A short β-strand flanked by loops poses an awkward chemical problem. Its exposed backbone must trade hydrogen bonds to water for bonds to a partner, while the neighboring side chains, some oily and some polar, need suitable company. Here the site belongs to serine acetyltransferase, an enzyme of cysteine biosynthesis, and the partner is an 81-residue minibinder. All the structures and binding outcomes below come from computation, not from measurement.

Target sequence: MDIPTSTRIDGNPIVHHPVGLVISDNAHIENNVQLRQNTTIGVRRSGGPAPRLREGADIGANVVILGGVTVGERATIGAGSVVLIDIPPGAIAVGNPARIVRKDQ

Starting binder: SSDTIRLNRVTVRASQLSPETLAKLRRNGQVELDESQREENAAVLRAAGVPPDNPDVSLKLLSQSGDRVTLLVAWRIDESQ

Predicted starting complex, target first:
């Protein structure tokens, strides 16, 4: 089981297929965040700010989330996306770089 | 078969872990618990939110400070639930 060494896990995330998951020491992962394989949640530069994933955010496979961004509650990140901006609660974002394609459903 | 897990971070006193489990954690960094180890460490697992009788539980040592240890507790769940 590939578990990050010093992640700040604030809640109880669900990890589907925990292979190739890399999470920065300073990332905040709230309750019921869903994570999938080959996903990186990290800083853009050493010592920089790390992402916060709010409760219930649903992160697709092969996603990259970098920097001091917030992925809002129950937001959805499509597989293969590169998230470099804040994602509002309930929004759906996809792409590289990720763009918001639906703001709340 | 599911390869979905739940994670929780807990900080406990080293004495709350069985001596064998603590020794394995210190030696190997993590341990996949067998049935007797799940029983010996049941209070720690319950505090972490592990369902009773879950057969697929692992611990990973994150840090130690004085008489306290910080663990990641991982347990397998059924995605169909």
């Amino acid at each position: 089981m590939d578990i990050p060494t010093s992640t700040r896990i604030d809640g109880n995330p669900i990890v589907h297929h925990p292979v190739g998951l890399v999470i920065s020491d300073n990332a905040h992962i709230e309750n019921n965040v869903q994570l999938r394989q080959n996903t990186t949640i990290g800083v853009r530069r050493s010592g920089g700010p790390a992402p916060r994933l709010r409760e219930g955010a649903d992160i697709g496979a092969n996603v990259v989330i970098l920097g001091g961004v917030t992925v809002g509650e129950r937001a959805t990140i499509g597989a293969g996306s590169v998230v470099l901006i804040d994602i509002p609660p309930g929004a759906i974002a996809v792409g590289n770089p990720a763009r918001i394609v639906r703001k709340d459903q | 078969s599911s390869d979905t897990i739940r994670l929780n971070r807990v900080t406990v006193r080293a004495s709350q872990l069985s001596p064998e489990t603590l020794a394995k954690l210190r030696r190997n960094g993590q341990v996949e618990l067998d049935e007797s180890q799940r029983e010996e460490n049941a209070a720690v697992l319950r505090a972490a939110g592990v369902p009773p009788d879950n057969p697929d539980v692992s611990l990973k040592l994150l840090s130690q400070s004085g008489d306290r240890v910080t663990l990641l507790v991982a347990w397998r769940i059924d995605e169909s639930q």

The site centers on the target's strand residues I14, V15 and H16. The binder's first strand and the loop before it run alongside, with binder D3, I5 and L7 pairing backbone to backbone with target H17, V15 and P13, respectively. The starting design is the initial running best.

## Mutant 1: positions 7, 8, 74 and 77

What happens with L to T at position 7, N to I at 8, A to R at 74 and I to F at 77?

The mutant ranks far lower, and no reliable complex emerges. Binder L7 had rested against target P13 and V15, and binder A74 against target M1 and I3. Polar replacements may suit these nonpolar surfaces poorly, though no mutation is tested alone.

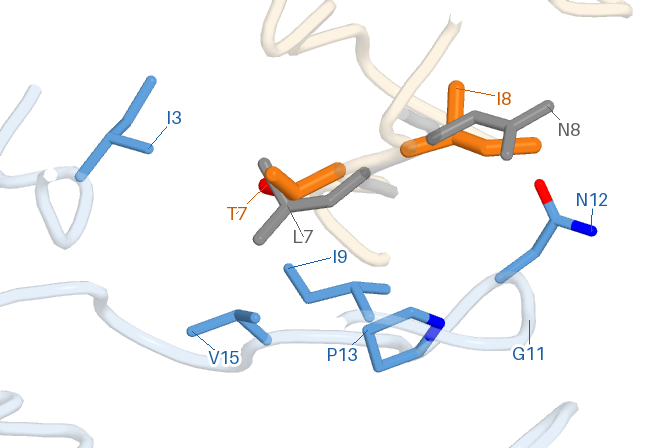
L to T at 7 and N to I at 8, overlaid on the earlier pose near target N12, P13 and V15, with old side chains gray, new ones orange and target residues blue. The close-ups each come from a single predicted structure, whose polar contacts are dashed; the discussion ignores those that don't recur across predictions.

## Mutant 2: position 6

Can the binder take R to H at position 6, in its first strand?

Predicted affinity is far lower, and the pose becomes uncertain. The arginine lay along target I14 and hydrogen-bonded to target N32 and the N12 backbone. A short, rigid histidine probably cannot reproduce that reach.

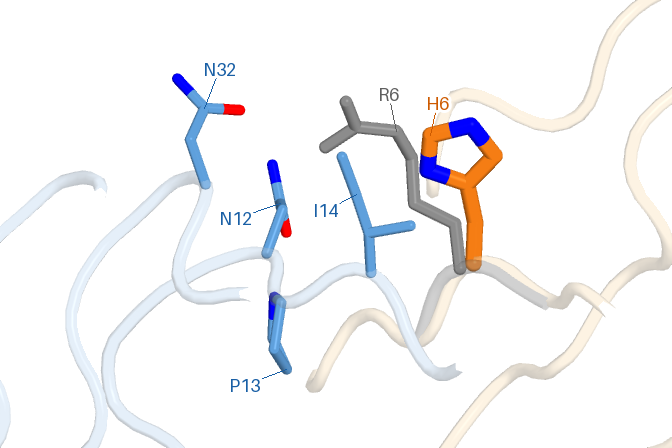
R to H at 6, beside target N12, I14 and N32.

## Mutant 3: positions 5, 8 and 30

How does the design fare with I to T at position 5, N to M at 8 and Q to R at 30?

The combination is predicted to be strongly deleterious, leaving no dependable placement. Binder N8 touched target N12, and binder Q30 only grazed target M1. The likelier suspect is the loss of binder I5, which nestled among target M1, V15 and P18, where a hydroxyl seems out of place.

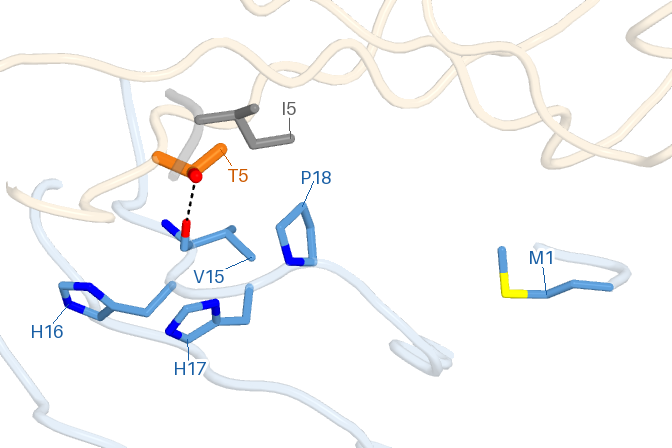
I to T at 5, near target M1, V15 and P18.

## Mutant 4: positions 6, 8 and 62

What follows from R to T at position 6, N to S at 8 and L to K at 62?

This mutant ranks higher and becomes the running best. Binder L62, in the third strand, hardly reached the target, whereas K62 hydrogen-bonds to the backbone of target P4 and T5. Binder T6 trades the arginine's contacts for a bond to the target P13 backbone, and binder S8 makes little contact. Binder L7 gains a backbone bond to target N12 but leaves V15. Lysine suits exposed loop carbonyls, although the credit cannot be divided.

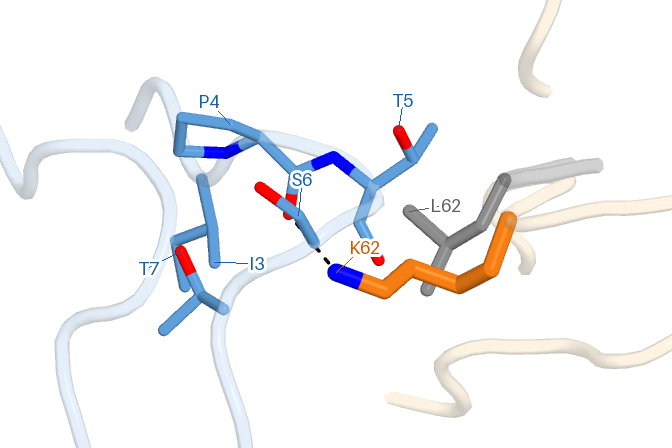
L to K at 62, beside target P4, T5 and S6.

## Mutant 5: positions 4, 6, 7 and 62

What about T to S at position 4, T to K at 6, L to Y at 7 and K to Q at 62?

Together they are predicted to impair binding severely, and the complex is no longer well defined. Binder T4, T6 and L7 met target H16, P13 and N12, while binder K62 held the target's N-terminal loop. Tyrosine may crowd the paired strands and glutamine lacks lysine's charge, but the cause is unresolved.

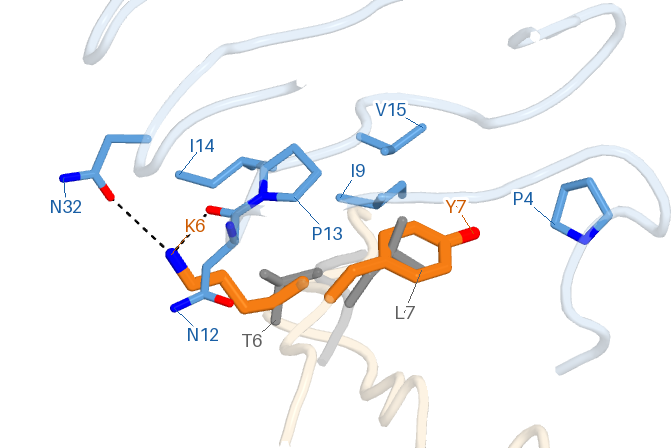
L to Y at 7 and T to K at 6, near target N12, P13 and I14.

## Mutant 6: position 5

What is the effect of I to F at position 5?

Predicted affinity is lower. The phenylalanine keeps the backbone bond to target V15 and touches P18, but loses isoleucine's side-chain contacts with M1 and V15. Binder L7 picks up target M1, while binder L72 loses target I3. The flat ring seems to fit less well among these particular neighbors.

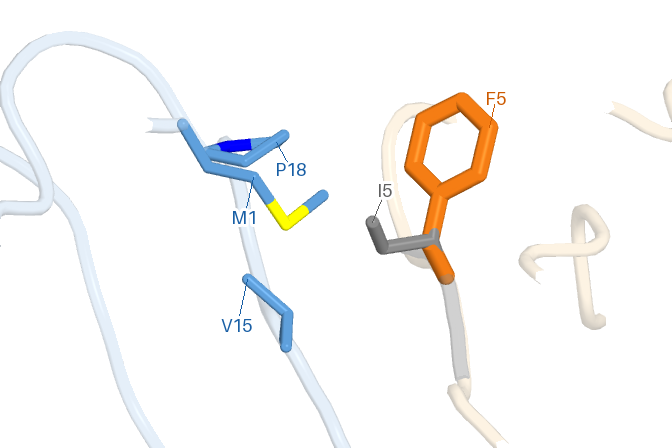
I to F at 5, among target M1, V15 and P18.

## Mutant 7: position 60

How does K to L at position 60, in the third strand, compare?

It ranks far lower, with no trustworthy pose. Binder K60 donated a hydrogen bond to the backbone of target I3. Leucine's side chain cannot do that, which suggests that this loop needs a polar partner despite its oily residues.

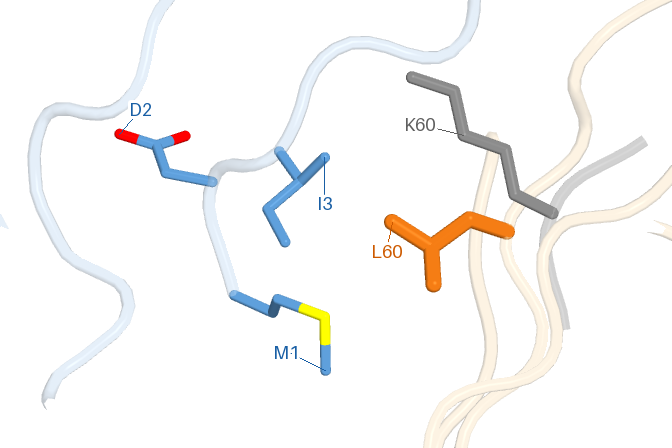
K to L at 60, near target M1, D2 and I3.

## Mutant 8: position 6

What does T to A at position 6 do?

The mutation is predicted to be deleterious. Threonine's bond to the target P13 backbone disappears, and alanine only brushes target P13 and I14, although binder L7 regains target V15. Both the hydroxyl and threonine's preference for strands may have helped.

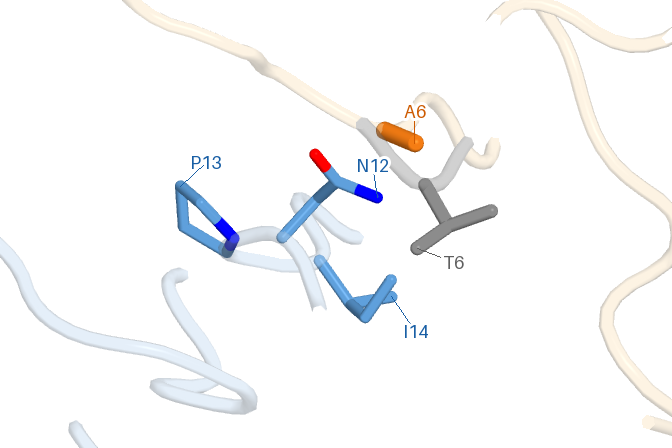
T to A at 6, beside target P13 and I14.

## Mutant 9: positions 6, 8, 60 and 62

What results from T to F at position 6, S to N at 8, K to W at 60 and K to Y at 62?

Predicted affinity falls sharply, and the binder finds no convincing placement. Binder T6, K60 and K62 all hydrogen-bonded to the target's backbone. Bulky rings are plausibly poor substitutes, and the return to N8 does not rescue them.

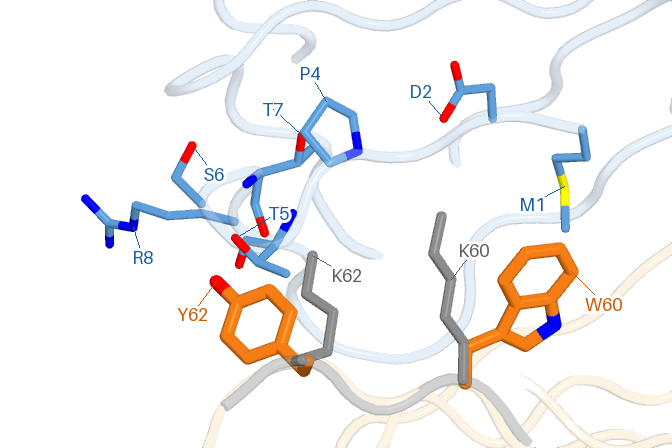
K to Y at 62 and K to W at 60, overlaid on the earlier pose near target D2, P4 and T5.

## Mutant 10: position 3

Where does D to G at position 3, just before the first strand, leave the design?

It ranks far lower, and its pose is unreliable. Binder D3 lay against target H17 and paired with its backbone. Glycine could still form that backbone bond, so the lost side chain or the added flexibility is the likelier explanation.

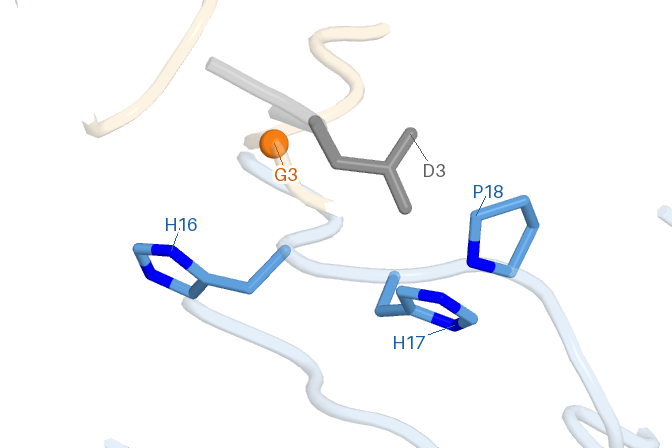
D to G at 3, beside target H16, H17 and P18.

## Mutant 11: positions 5, 6, 7 and 21

What comes of I to F at position 5, T to R at 6, L to I at 7 and T to D at 21?

The set is predicted to improve binding and becomes the running best. Binder R6 again spans target N12, I14 and N32. Binder I7 touches target M1, P13 and V15, while binder F5 meets target M1 and P18. Binder R9, K60 and K62 gain backbone bonds to target T5, M1 and I3, respectively, and helical D21 makes no lasting contact.

F5 ranked lower alone, so either its new neighbors accommodate it, perhaps because I7 covers target V15, or the other mutations outweigh its cost.

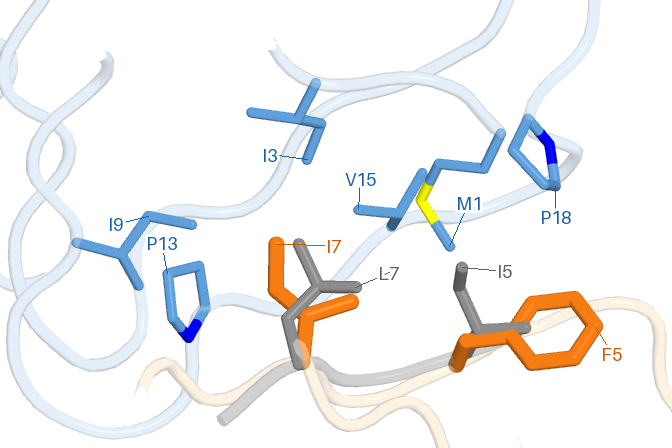
L to I at 7 and I to F at 5, near target M1, P13, V15 and P18.

## Mutant 12: positions 5, 6, 9 and 60

How do F to M at position 5, R to K at 6, R to Q at 9 and K to M at 60 affect the ranking?

The mutant ranks far lower, without a credible complex. Binder R9 had bonded to the backbone of target T5 and T7, and binder K60 to that of target M1. Removing both charges may release the loop, but the changes at 5 and 6 also disturb established contacts.

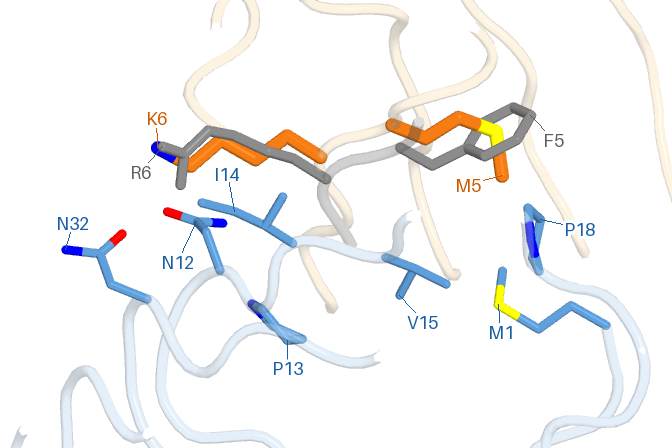
F to M at 5 and R to K at 6, near target N12, I14, P18 and N32.

## Mutant 13: position 72

What happens with L to D at position 72, in the fourth strand?

The mutation is predicted to be strongly beneficial, giving a new running best. Binder L72 lay against target I3, whereas D72 scarcely touches I3 or I9. Binder I7 now contacts target I3 and gives up side-chain contact with P13, while binder D3 and R6 add hydrogen bonds to target H17 and N12. Aspartate's own contacts do not explain the gain. It may make room for the target loop or help orient the binder's basic side chains.

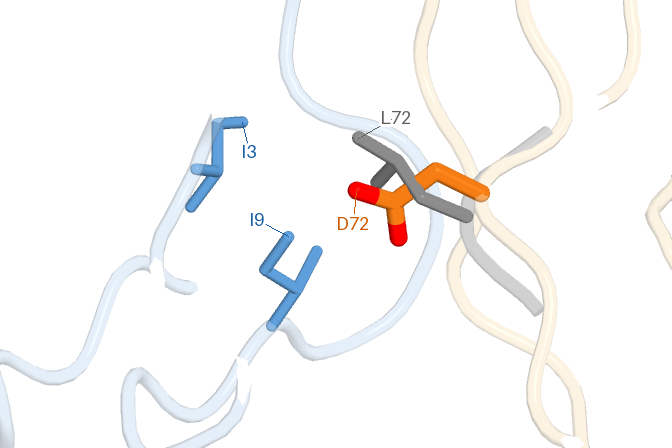
L to D at 72, near target I3 and I9.

## Mutant 14: positions 6, 9 and 72

What is the result of R to K at position 6, R to A at 9 and D to E at 72?

Predicted affinity is much lower. Binder K6 still touches target N12 and I14 but loses the hydrogen bonds to N12 and N32. Binder A9 still touches target I9 but loses arginine's bonds to the backbone of target I3, P4, T5 and T7. Binder E72 stays peripheral, and binder I7 shifts from target I3 toward P13. The missing guanidinium groups, each able to donate in several directions, are the likeliest cause.

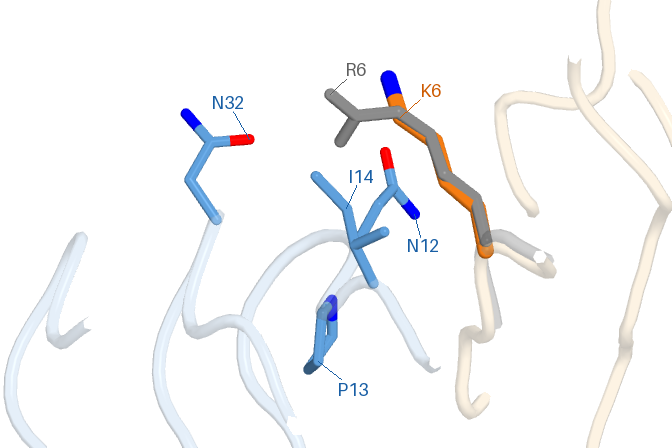
R to K at 6, beside target N12, I14 and N32.

## Mutant 15: positions 3, 5, 6 and 9

What follows from D to P at position 3, F to W at 5, R to W at 6 and R to E at 9?

These mutations are predicted to impair binding greatly, and the pose is indeterminate. Proline lacks a backbone NH to offer target H17, the tryptophans add bulk near target P18 and I14, and glutamate cannot donate to the loop carbonyls. Any of these could be responsible.

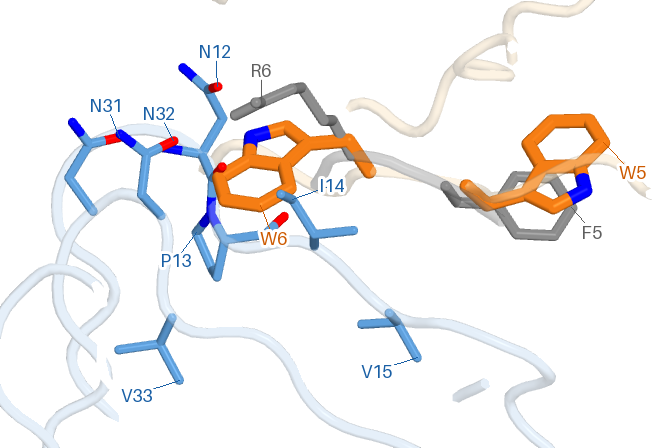
R to W at 6 and F to W at 5, overlaid on the earlier pose near target N12, I14, V15 and N32.

## Mutant 16: position 79

How does E to Y at position 79, in the binder's C-terminal loop, fare?

It ranks lower. Glutamate hydrogen-bonded to target H16, whereas tyrosine simply leans against it. Ring contact apparently does not make up for the acidic side chain.

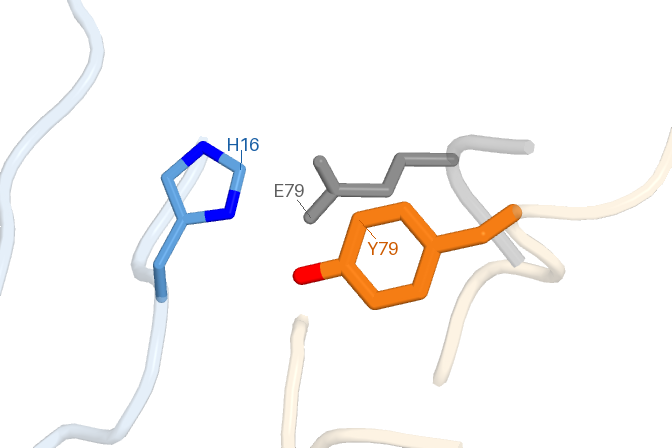
E to Y at 79, beside target H16.

## Mutant 17: positions 5, 25, 26 and 62

What about F to Y at position 5, L to I at 25, R to F at 26 and K to V at 62?

The combination is predicted to be highly deleterious. Binder V62 touches target T5 but loses lysine's salt bridge to target D2 and its bond to the I3 backbone, although binder K60 takes over the bridge. Binder Y5 meets target V15 and P18, while binder I7 loses target M1 and I3. Helix positions 25 and 26 stay off the interface. A looser hold on the target's N-terminus is a reasonable, unproven explanation.

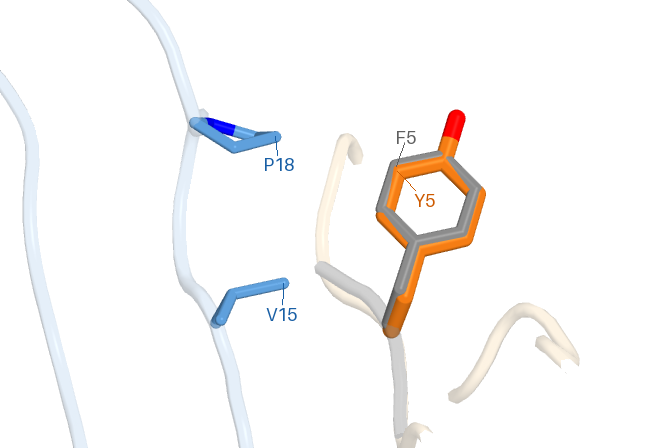
F to Y at 5, beside target V15 and P18.

## Mutant 18: position 79

What does E to D at position 79 change?

The mutation is predicted to be about neutral, and the running best stays. The shorter aspartate hardly reaches target H16, so that hydrogen bond seems dispensable. Tyrosine's lower rank may therefore reflect lost charge or added bulk.

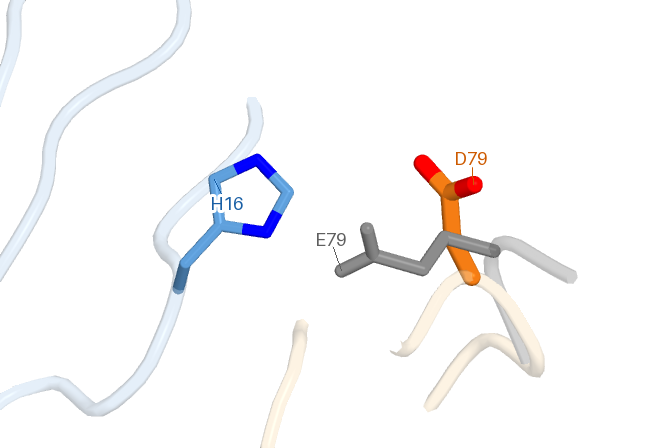
E to D at 79, beside target H16.

## Mutant 19: positions 3, 7 and 77

How does the design respond to D to E at position 3, I to N at 7 and I to L at 77?

It ranks far lower, with no settled binding mode. Binder I7 sat among target M1, I3 and V15, an unpromising setting for a polar amide. Lengthening binder D3 could also upset its fit to target H17, while binder I77 only skimmed target I14.

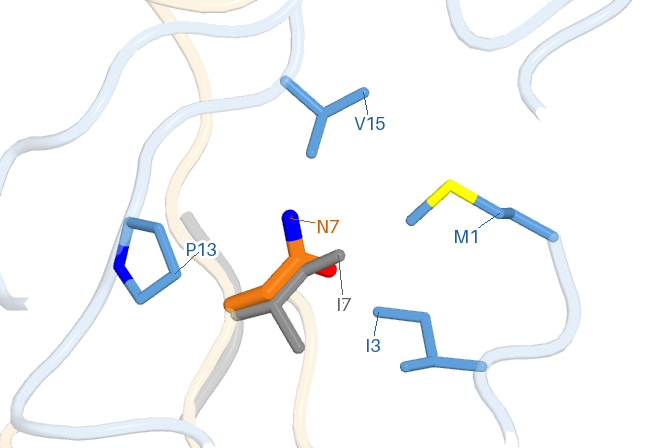
I to N at 7, overlaid on the earlier pose near target M1, I3, P13 and V15.

## What this target wants

The overall best is mutant 13, which ranks far higher than the start and has a confidently predicted interface. It carries F5, I7, S8, D21, K62 and D72, with the original R6 restored.

Final binder: SSDTFRISRVTVRASQLSPEDLAKLRRNGQVELDESQREENAAVLRAAGVPPDNPDVSLKLKSQSGDRVTLDVAWRIDESQ

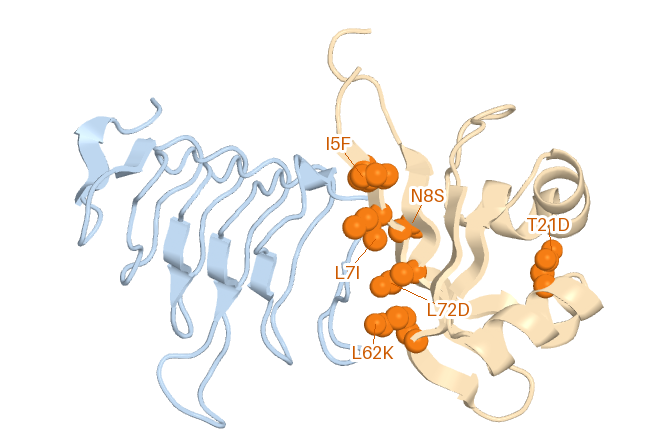
The whole final complex, with the target pale blue, the binder pale orange and side chains that differ from the start as orange spheres.

The predictions favor a binder whose positions 3, 5 and 7 pair with the backbone of target H17, V15 and P13. Positions 5 and 7 suit hydrophobic side chains, here F and I together, facing target M1, I3, V15 and P18. Position 3 suits aspartate against target H17. Position 6 suits a hydrogen-bond donor with the right geometry: threonine serves in one setting, and arginine reaches target N12 and N32 in the best design.

For the target's N-terminal loop, the predictions favor long, basic donors at binder positions 9, 60 and 62, addressing its backbone and D2. Only K60 is tested alone. They strongly favor aspartate over leucine at 72, and mildly constrain 79, where either acid ranks above tyrosine.

They argue against glycine at 3, histidine or alanine at 6 and leucine at 60. Polar residues at 5 or 7 and the loss of R9 or K62 also look best avoided, though that evidence comes only from combined mutations.